Scientist: How does a binder grip a surface where greasy side chains lie among charged ones? This largely helical site on thiamine-phosphate synthase, from an unclassified Candidatus Micrarchaeota organism, mixes methionine, leucine and isoleucine with aspartate and glutamate.

The target sequence is: MSKKPMFKHAFYFISDSTITDICAIEQAKEACKNELFAFQYREKGKCMDEMIAGAKGIAAVCRKSKVPFIVNDSLEVALAVDAGGLHIGQTDVEYAIARKHLGNDKIIGVTANSVKDAEKAVALGADYIAAAPIFKTATKKDAGDAKGIAFARGVAEIAKGAGMPVVGIGGITLENAYSVLGAGVFTVCAISASLRDGRIKETVSRFNEIIKSK

The starting nanobody is: QVQLVESGGGLVQTGGSLRLSCAASGRISGVSALGWFRQAPGKEREFVSSIFRLVDVAFYANSVKGRFTISRDNAKNTVYLQMNSLKAEDTAVYYCAALEGSGLNPMPEEDYDYWGQGTQVTVSS

Here is the predicted structure of the unmutated complex.
């Protein structure tokens, strides 16, 4: 049996310290009051030592709540804090390095910006795909052009045969999440919408209601 | 804002051993990896070995795997390259380099931000 957790049909939370005054560990404490698919630590502008210190605190919160803890981009941070997994971009080299050093029991998620990226992610054996961006977003400057619901459906169809979860991300709100889920994705992620009014626990709960109704 | 000083180069016979040291100073908290590169006369600089600063994970060029060992002493902010079974092809100037920020692959030289002045290693028959 794999030591990886079964993913819950629940919201995927990604921290962002640039769009709220709530620090990343408080974001984790509030988000983890709900069921989550995972919590991803995403931190820009901190030095390596600060990122590791922050990640250790958040990893403890996620461990107590039995939420998979995912580090964005940094293999060193993920290794140093024994994270549940790592989220990376779309290169075969990045995946091979990450898998070699994390081993088979850790989660590796990858971003797909096209259906071709999704096919590659399945072939590599990623643990989940983030289909991005679904709608227009300003939250990630490098997100590119919105791909729409047809893209989300295409990625979901490709991943279905492998039983691989797909996470829809990019411009998702409480108002449009149902349409993304209707395309066949496993869950959704919404950075700006989950942080905007500082009511993280309540907003995640509302996303979870939508996710469970599909 | 990171300074790197190499030492330990010199002349050694084929089959011999040498240990290089690289002392790092300055703003080390931003460094994720330290590495060794080398440049033989008339050749492009090439990757030799690197190690993450905060976890014990190291990378090696195929040409040195099994013969060279990278290690670090974080109390001294120093990285070492133990070079065994040296060959004439190992003759080069060896450079220490530091990678600032996060990275998944600390082998490409174009990602490294700080460089030492280099130390000469000469392997003779």
């Amino acid at each position: 049996m794999s030591k990886k957790p079964m993913f819950k049909h629940a919201f995927y939370f990604i921290s962002d310290s640039t769009i709220t005054d709530i620090c990343a560990i408080e974001q984790a404490k509030e988000a983890c009051k709900n069921e989550l698919f995972a919590f991803q630590y995403r931190e820009k502008g901190k030095c390596m030592d600060e990122m590791i210190a922050g990640a250790k605190g958040i990893a403890a919160v996620c461990r107590k709540s039995k939420v998979p803890f995912i580090v964005n981009d940094s293999l060193e941070v993920a290794l140093a804090v024994d994270a549940g997994g790592l989220h990376i971009g779309q290169t075969d080299v990045e995946y091979a390095i990450a898998r070699k050093h994390l081993g088979n029991d850790k989660i590796i998620g990858v971003t797909a910006n096209s259906v071709k990226d999704a096919e590659k992610a399945v072939a590599l054996g990623a643990d989940y795909i983030a289909a991005a961006p679904i709608f227009k977003t300003a939250t990630k400057k490098d997100a590119g052009d919105a791909k729409g619901i047809a893209f989300a459906r295409g990625v979901a169809e490709i991943a279905k045969g492998a039983g691989m979860p797909v996470v829809g991300i990019g411009g998702i709100t409480l108002e449009n999440a149902y349409s993304v889920l209707g395309a066949g994705v496993f869950t959704v992620c919404a950075i700006s919408a989950s942080l905007r009014d500082g009511r993280i626990k309540e907003t995640v709960s509302r996303f979870n209601e939508i996710i469970k109704s599909k | 804002q990171v300074q790197l000083v190499e030492s330990g180069g010199g002349l050694v016979q084929t089959g011999g051993s040498l240990r290089l040291s690289c002392a790092a100073s300055g703003r080390i908290s931003g460094v994720s990896a330290l590495g060794w590169f080398r440049q033989a006369p008339g050749k492009e600089r090439e990757f030799v070995s690197s190690i993450f600063r905060l976890v014990d994970v190291a990378f090696y060029a195929n040409s040195v795997k099994g013969r060279f060992t990278i290690s670090r002493d974080n109390a001294k902010n120093t990285v070492y390259l133990q070079m065994n079974s040296l060959k004439a092809e190992d003759t080069a100037v060896y450079y220490c380099a530091a990678l600032e920020g996060s990275g998944l692959n600390p082998m490409p030289e174009e990602d490294y931000d700080y460089w030492g002045q280099g130390t000469q290693v000469t392997v003779s028959s």

Colleague: Covering hydrocarbon is generally favorable, but burying an acid is costly unless something replaces its bonds to water. Initially, the binder's CDR1 loop meets target Met48, CDR2 stretches from target Asp49 across Glu76 to His101, and CDR3 lies near target Ser74 and Ile97. Numbering is sequential along each chain and follows no antibody scheme. Structures and binding outcomes alike are computer predictions, not measurements. Each variant is made from and compared with the best design so far, the reference.

Scientist: What does V55H in CDR2 do?

Colleague: It is predicted to bind far worse. Binder Val55 rests against target Glu76, Leu79 and Ala80, and with histidine there is no reliable placement of the binder. A larger, polar ring probably suits this mostly nonpolar spot poorly.

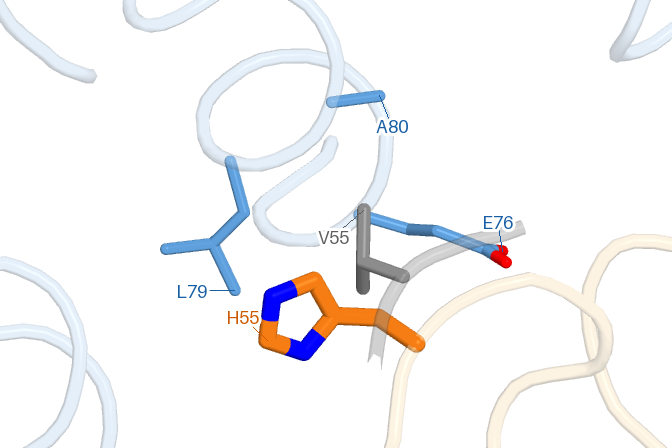
V55H is shown with the old side chain gray, the new one orange, and target Glu76, Leu79 and Ala80 blue. Only one of the repeated predictions is pictured each time, with dashes for its possible hydrogen bonds; the text counts only contacts that most of the models share.

Scientist: And F52W, in the same loop?

Colleague: Predicted binding is weaker. Binder Phe52 lies against target Leu75 and Glu76. The tryptophan variant has an uncertain pose, so crowding by the larger ring is only an inference.

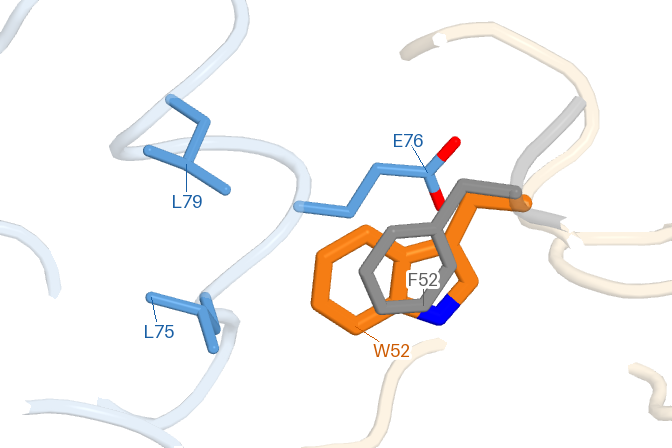
F52W is shown beside target Leu75, Glu76 and Leu79.

Scientist: What happens with L54G?

Colleague: The variant is far less likely to bind, by the model. Binder Leu54 touches target Ile52, while its backbone hydrogen-bonds to target Glu76. Glycine yields no dependable pose, plausibly because it removes the packing and loosens that backbone.

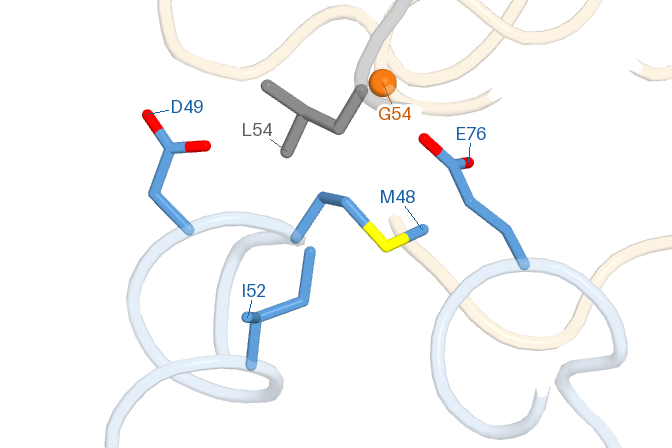
L54G appears with target Met48, Asp49, Ile52 and Glu76.

Scientist: How about G30R and S32G in CDR1, with F59I in CDR2?

Colleague: Together they are predicted to bind worse. In the reference, binder Gly30 grazes target Cys47 and Met48, binder Ser32 touches Met48, and binder Phe59 meets target His101. The new arrangement is uncertain, and no single change can be blamed.

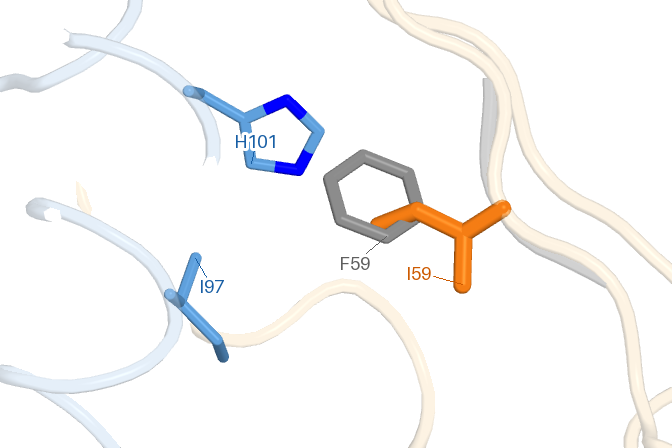
F59I is laid onto the reference pose near target Ile97 and His101.

Scientist: What about S29Y, with S102T and N105W in CDR3?

Colleague: Predicted binding is about the same, so the starting design remains the reference. Binder Tyr29 loses the backbone hydrogen bond that serine makes with target Met48, and binder position 102 shifts from target Ser74 to Met48 and Met51. Binder Trp105 keeps asparagine's contact with target Ile97 and adds Leu75, Ala98 and a hydrogen bond to Glu94. Gains and losses may cancel.

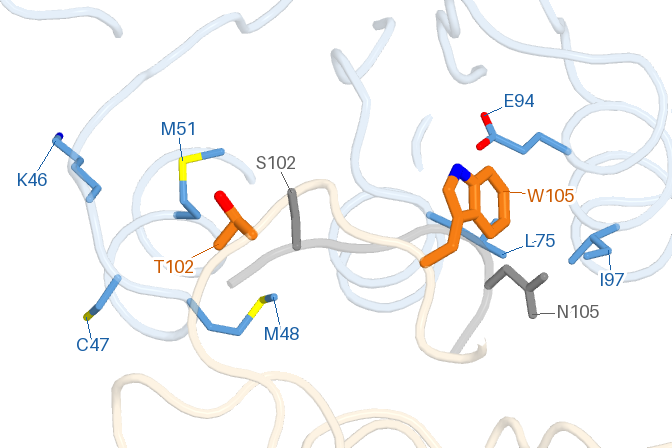
N105W and S102T are shown with target residues including Met48, Met51, Leu75, Glu94 and Ile97.

Scientist: What comes of G30H, G103K and N105R?

Colleague: This variant is predicted to bind better and becomes the reference. Binder His30 settles against target Cys47, which glycine only brushes, and binder position 105 moves from target Ile97 to Asp92 and Val93. Binder Lys103, like the glycine before it, has no consistent partner. Elsewhere, binder Ser32 gains a hydrogen bond to target Glu76, and binder Phe52 reaches target Leu79. Positive charge may suit this acidic neighborhood, but the three changes cannot be credited separately.

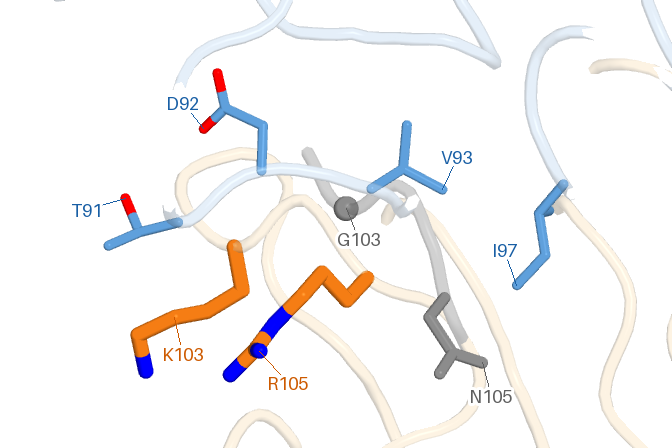
N105R and G103K appear with target Thr91, Asp92, Val93 and Ile97.

Scientist: How does L54Y fare?

Colleague: Predicted binding is far stronger, and the change is carried forward. Binder Leu54 in the reference touches target Met48, Asp49 and Ile52. Tyrosine keeps those contacts and the backbone bond to target Glu76, while also leaning on Glu76 and hydrogen-bonding to Asp49. Its ring seems to cover the greasy surface while its hydroxyl satisfies the acid. The gain comes even though binder Arg53 loses its salt bridge to target Asp49 and binder Phe52 leaves target Leu79.

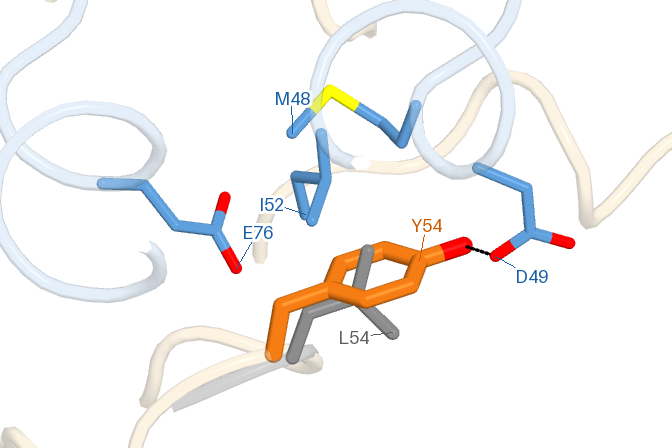
L54Y is shown among target Met48, Asp49, Ile52 and Glu76.

Scientist: And S32G, Y54R and V57R together?

Colleague: They are predicted to bind far worse, with no trustworthy pose. The changes remove the binder's Ser32 and Tyr54 side chains, partners of target Glu76 and Asp49, and replace binder Val57 beside target His101. Adding arginines near an acidic site is evidently no guarantee, though which change does the harm is unknown.

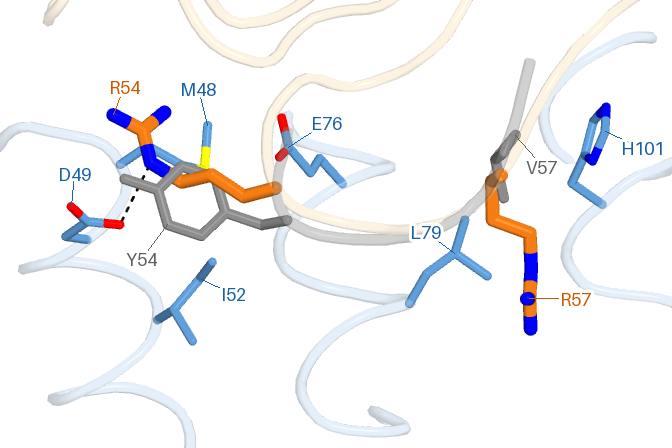
Y54R and V57R appear with target residues including Asp49, Glu76, Leu79 and His101.

Scientist: What does F52W do in the present reference?

Colleague: It again weakens predicted binding. This time binder Trp52 touches target Leu75 and Glu76, just as phenylalanine does. Binder Leu104 loses contact with target Asp92, but binder framework Lys65 also ceases to sit near the like charge of target Lys100, which should help. The contacts do not clearly explain the result.

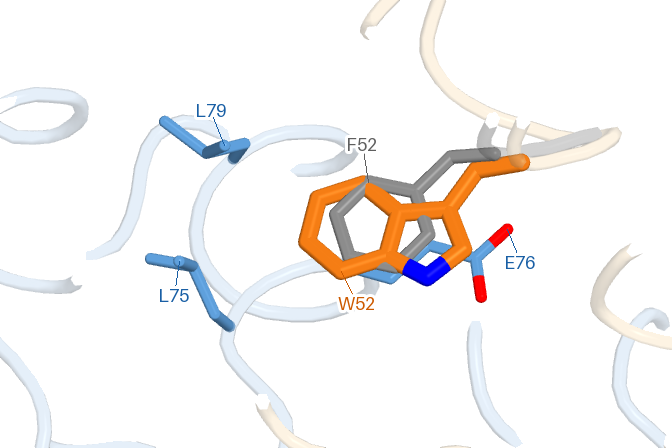
F52W is drawn with target Leu75, Glu76 and Leu79.

Scientist: And F52A?

Colleague: By the model, it is far less likely to bind. No convincing pose emerges, and a methyl group presumably cannot cover target Leu75 and Glu76 as the ring does. With both larger and smaller side chains faring worse, binder position 52 appears sensitive to size.

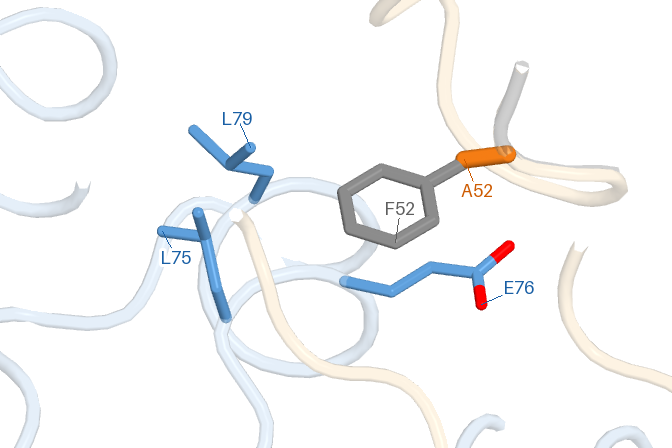
F52A is laid onto the reference pose beside target Leu75, Glu76 and Leu79.

Scientist: What about V31I in CDR1?

Colleague: Predicted binding is essentially unchanged, and valine stays. Both side chains merely skim target Met48, so the extra carbon probably has little to cover.

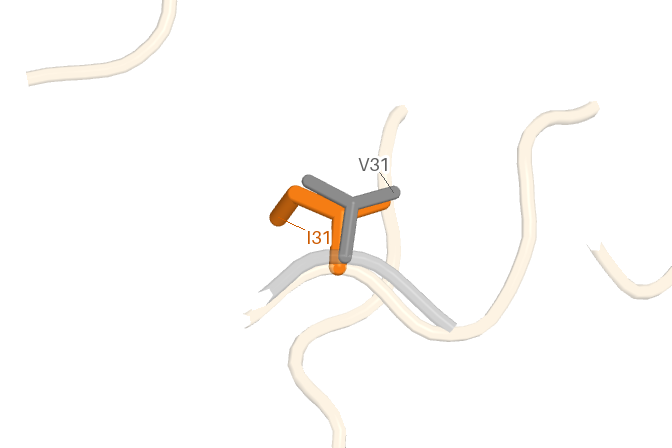
V31I is shown with no target residue close enough to draw.

Scientist: How do S32Y, F59Y and R105S fare?

Colleague: Predicted binding is far weaker, and the binder's placement is unresolved. In the reference, binder Ser32 meets target Met48 and Glu76, binder Phe59 meets target His101, and binder Arg105 meets target Asp92. Crowding at 32, an awkward hydroxyl at 59 or lost charge at 105 could each contribute.

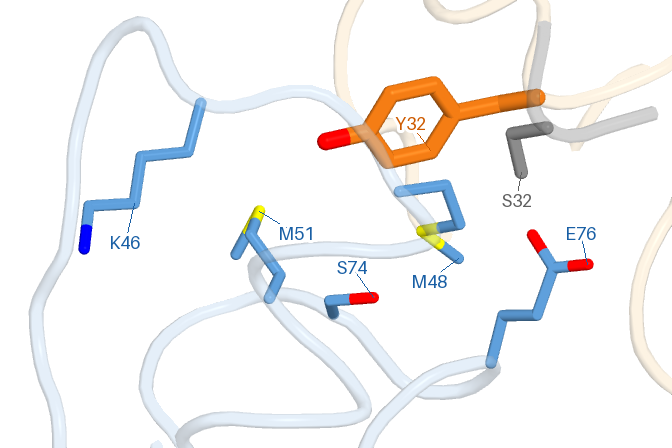
S32Y appears with target Lys46, Met48, Met51, Ser74 and Glu76.

Scientist: What of S29L, V55F and G101I?

Colleague: That combination is predicted to bind far worse and gives no reliable complex. Beforehand, binder Ser29 bonds backbone to backbone with target Met48, binder Gly101 grazes that methionine, and binder Val55 sits against target Leu79 and Ala80. A ring at 55 may be too bulky, echoing histidine, but this variant does not isolate it.

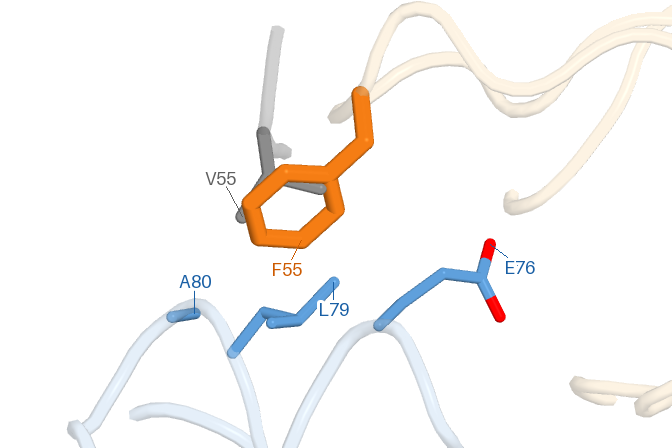
V55F is shown beside target Glu76, Leu79 and Ala80.

Scientist: And H30Q, F52K and Y54W?

Colleague: The model makes binding far less likely and finds no settled pose. The binder gives up the histidine at target Cys47, puts a charge where its ring covers target Leu75, and loses the hydroxyl at target Asp49. Any of these could matter.

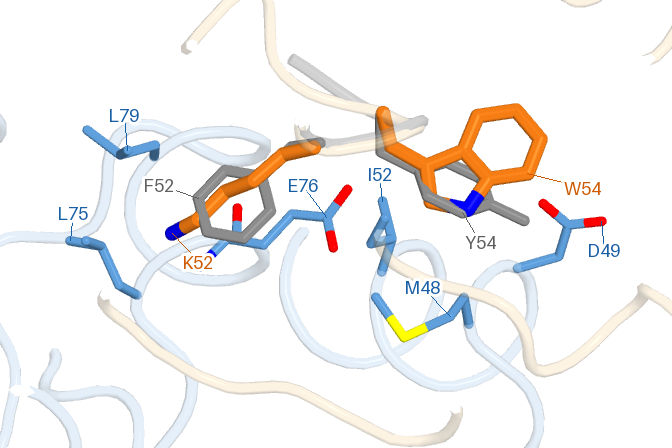
Y54W and F52K are laid onto the reference pose with target residues including Asp49, Ile52, Leu75 and Glu76.

Scientist: What does Y54F do?

Colleague: It is predicted to bind worse. Binder Phe54 retains the packing against target Met48, Asp49, Ile52 and Glu76, and the backbone bond to Glu76, but loses the hydrogen bond to Asp49. That suggests tyrosine's hydroxyl contributes, although other contacts shift too: binder His30 gains a bond to the backbone of target Cys47, and binder Leu104 leaves target Asp92.

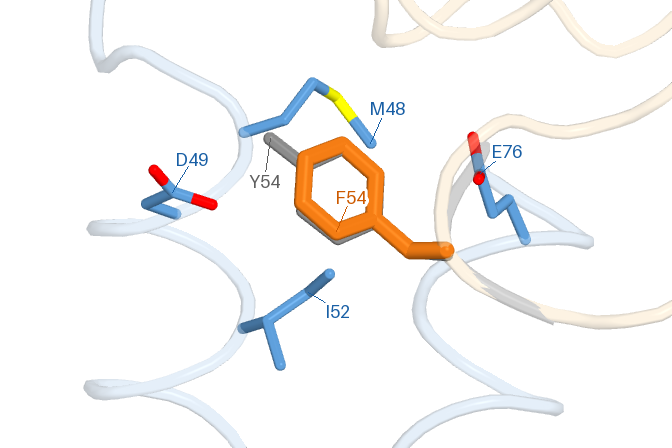
Y54F appears among target Met48, Asp49, Ile52 and Glu76.

Scientist: How about F59M?

Colleague: Predicted binding is far weaker. Binder Met59 touches target Ile97, whereas phenylalanine lies against target His101. Binder Tyr54 loses its packing and hydrogen bond with target Asp49, and binder Leu104 loses target Asp92. New contacts from binder His30 to target Gly45, Lys46 and Cys47 do not compensate. The ring at 59 may help hold the whole binder in position.

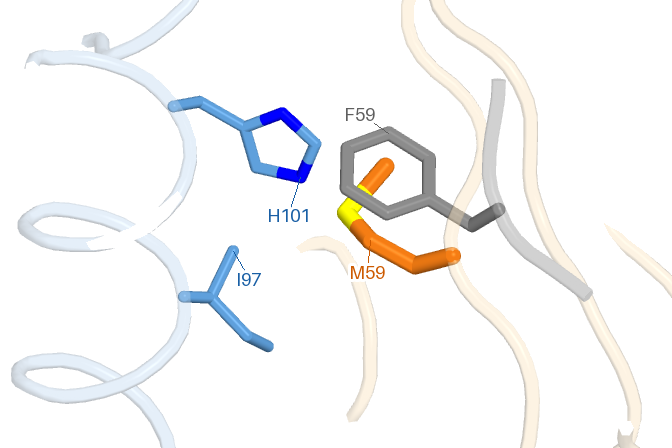
F59M is shown with target Ile97 and His101.

Scientist: And G101V in CDR3?

Colleague: It is predicted to bind about as well, so the reference stands. Binder Val101 rests on target Met48, which glycine hardly reaches, but binder Ser32 loses Met48 and binder Leu104 loses target Ser74. This looks like an even trade.

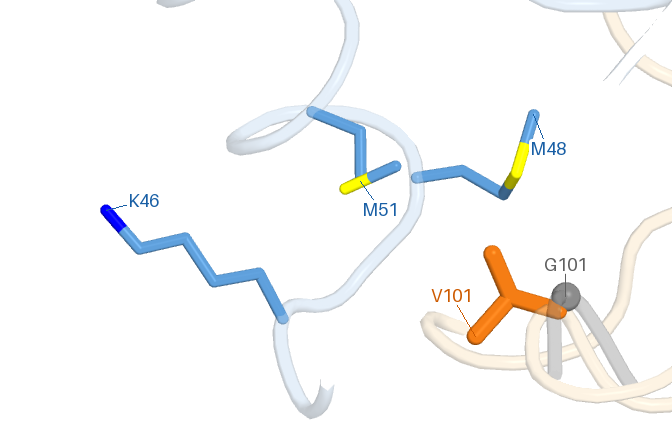
G101V appears with target Lys46, Met48 and Met51.

Scientist: Which design comes out best overall?

Colleague: The one carrying G30H, L54Y, G103K and N105R. It has a confidently modelled interface and is predicted to bind far better than the start.

Its sequence is: QVQLVESGGGLVQTGGSLRLSCAASGRISHVSALGWFRQAPGKEREFVSSIFRYVDVAFYANSVKGRFTISRDNAKNTVYLQMNSLKAEDTAVYYCAALEGSKLRPMPEEDYDYWGQGTQVTVSS

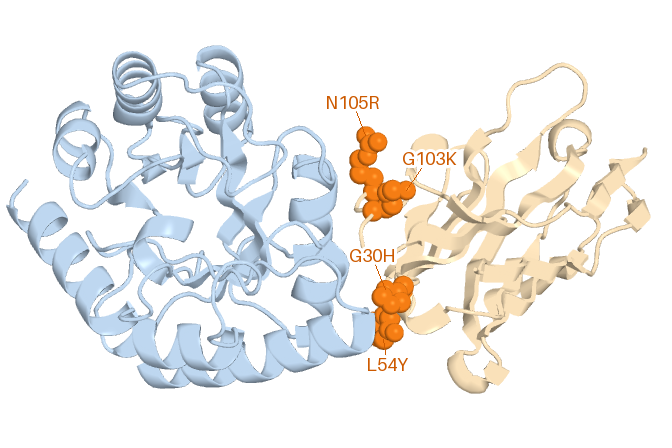
The whole final complex shows the target in pale blue and the binder in pale orange, with side chains that differ from the start as orange spheres.

Scientist: So what does this target want from a binder?

Colleague: The predictions favor a closely fitted CDR2. At binder position 54 they favor tyrosine, with its ring over target Met48 and Ile52 and its hydroxyl at Asp49. They favor phenylalanine at binder 52 against target Leu75 and Glu76, a small nonpolar valine at binder 55 against target Leu79 and Ala80, and phenylalanine at binder 59 against target His101. Target Glu76 has hydrogen-bonding partners in binder Ser32 and the backbone of binder Arg53 and Tyr54.

Around that core, binder His30, Lys103 and Arg105 are favored as a group, while extra hydrocarbon at binder 31 or 101 makes little difference. The predictions argue against enlarging or shrinking the ring at binder 52, removing the hydroxyl or whole side chain at 54, putting histidine or perhaps any bulky ring at 55, and trading the ring at 59 for a flexible methionine.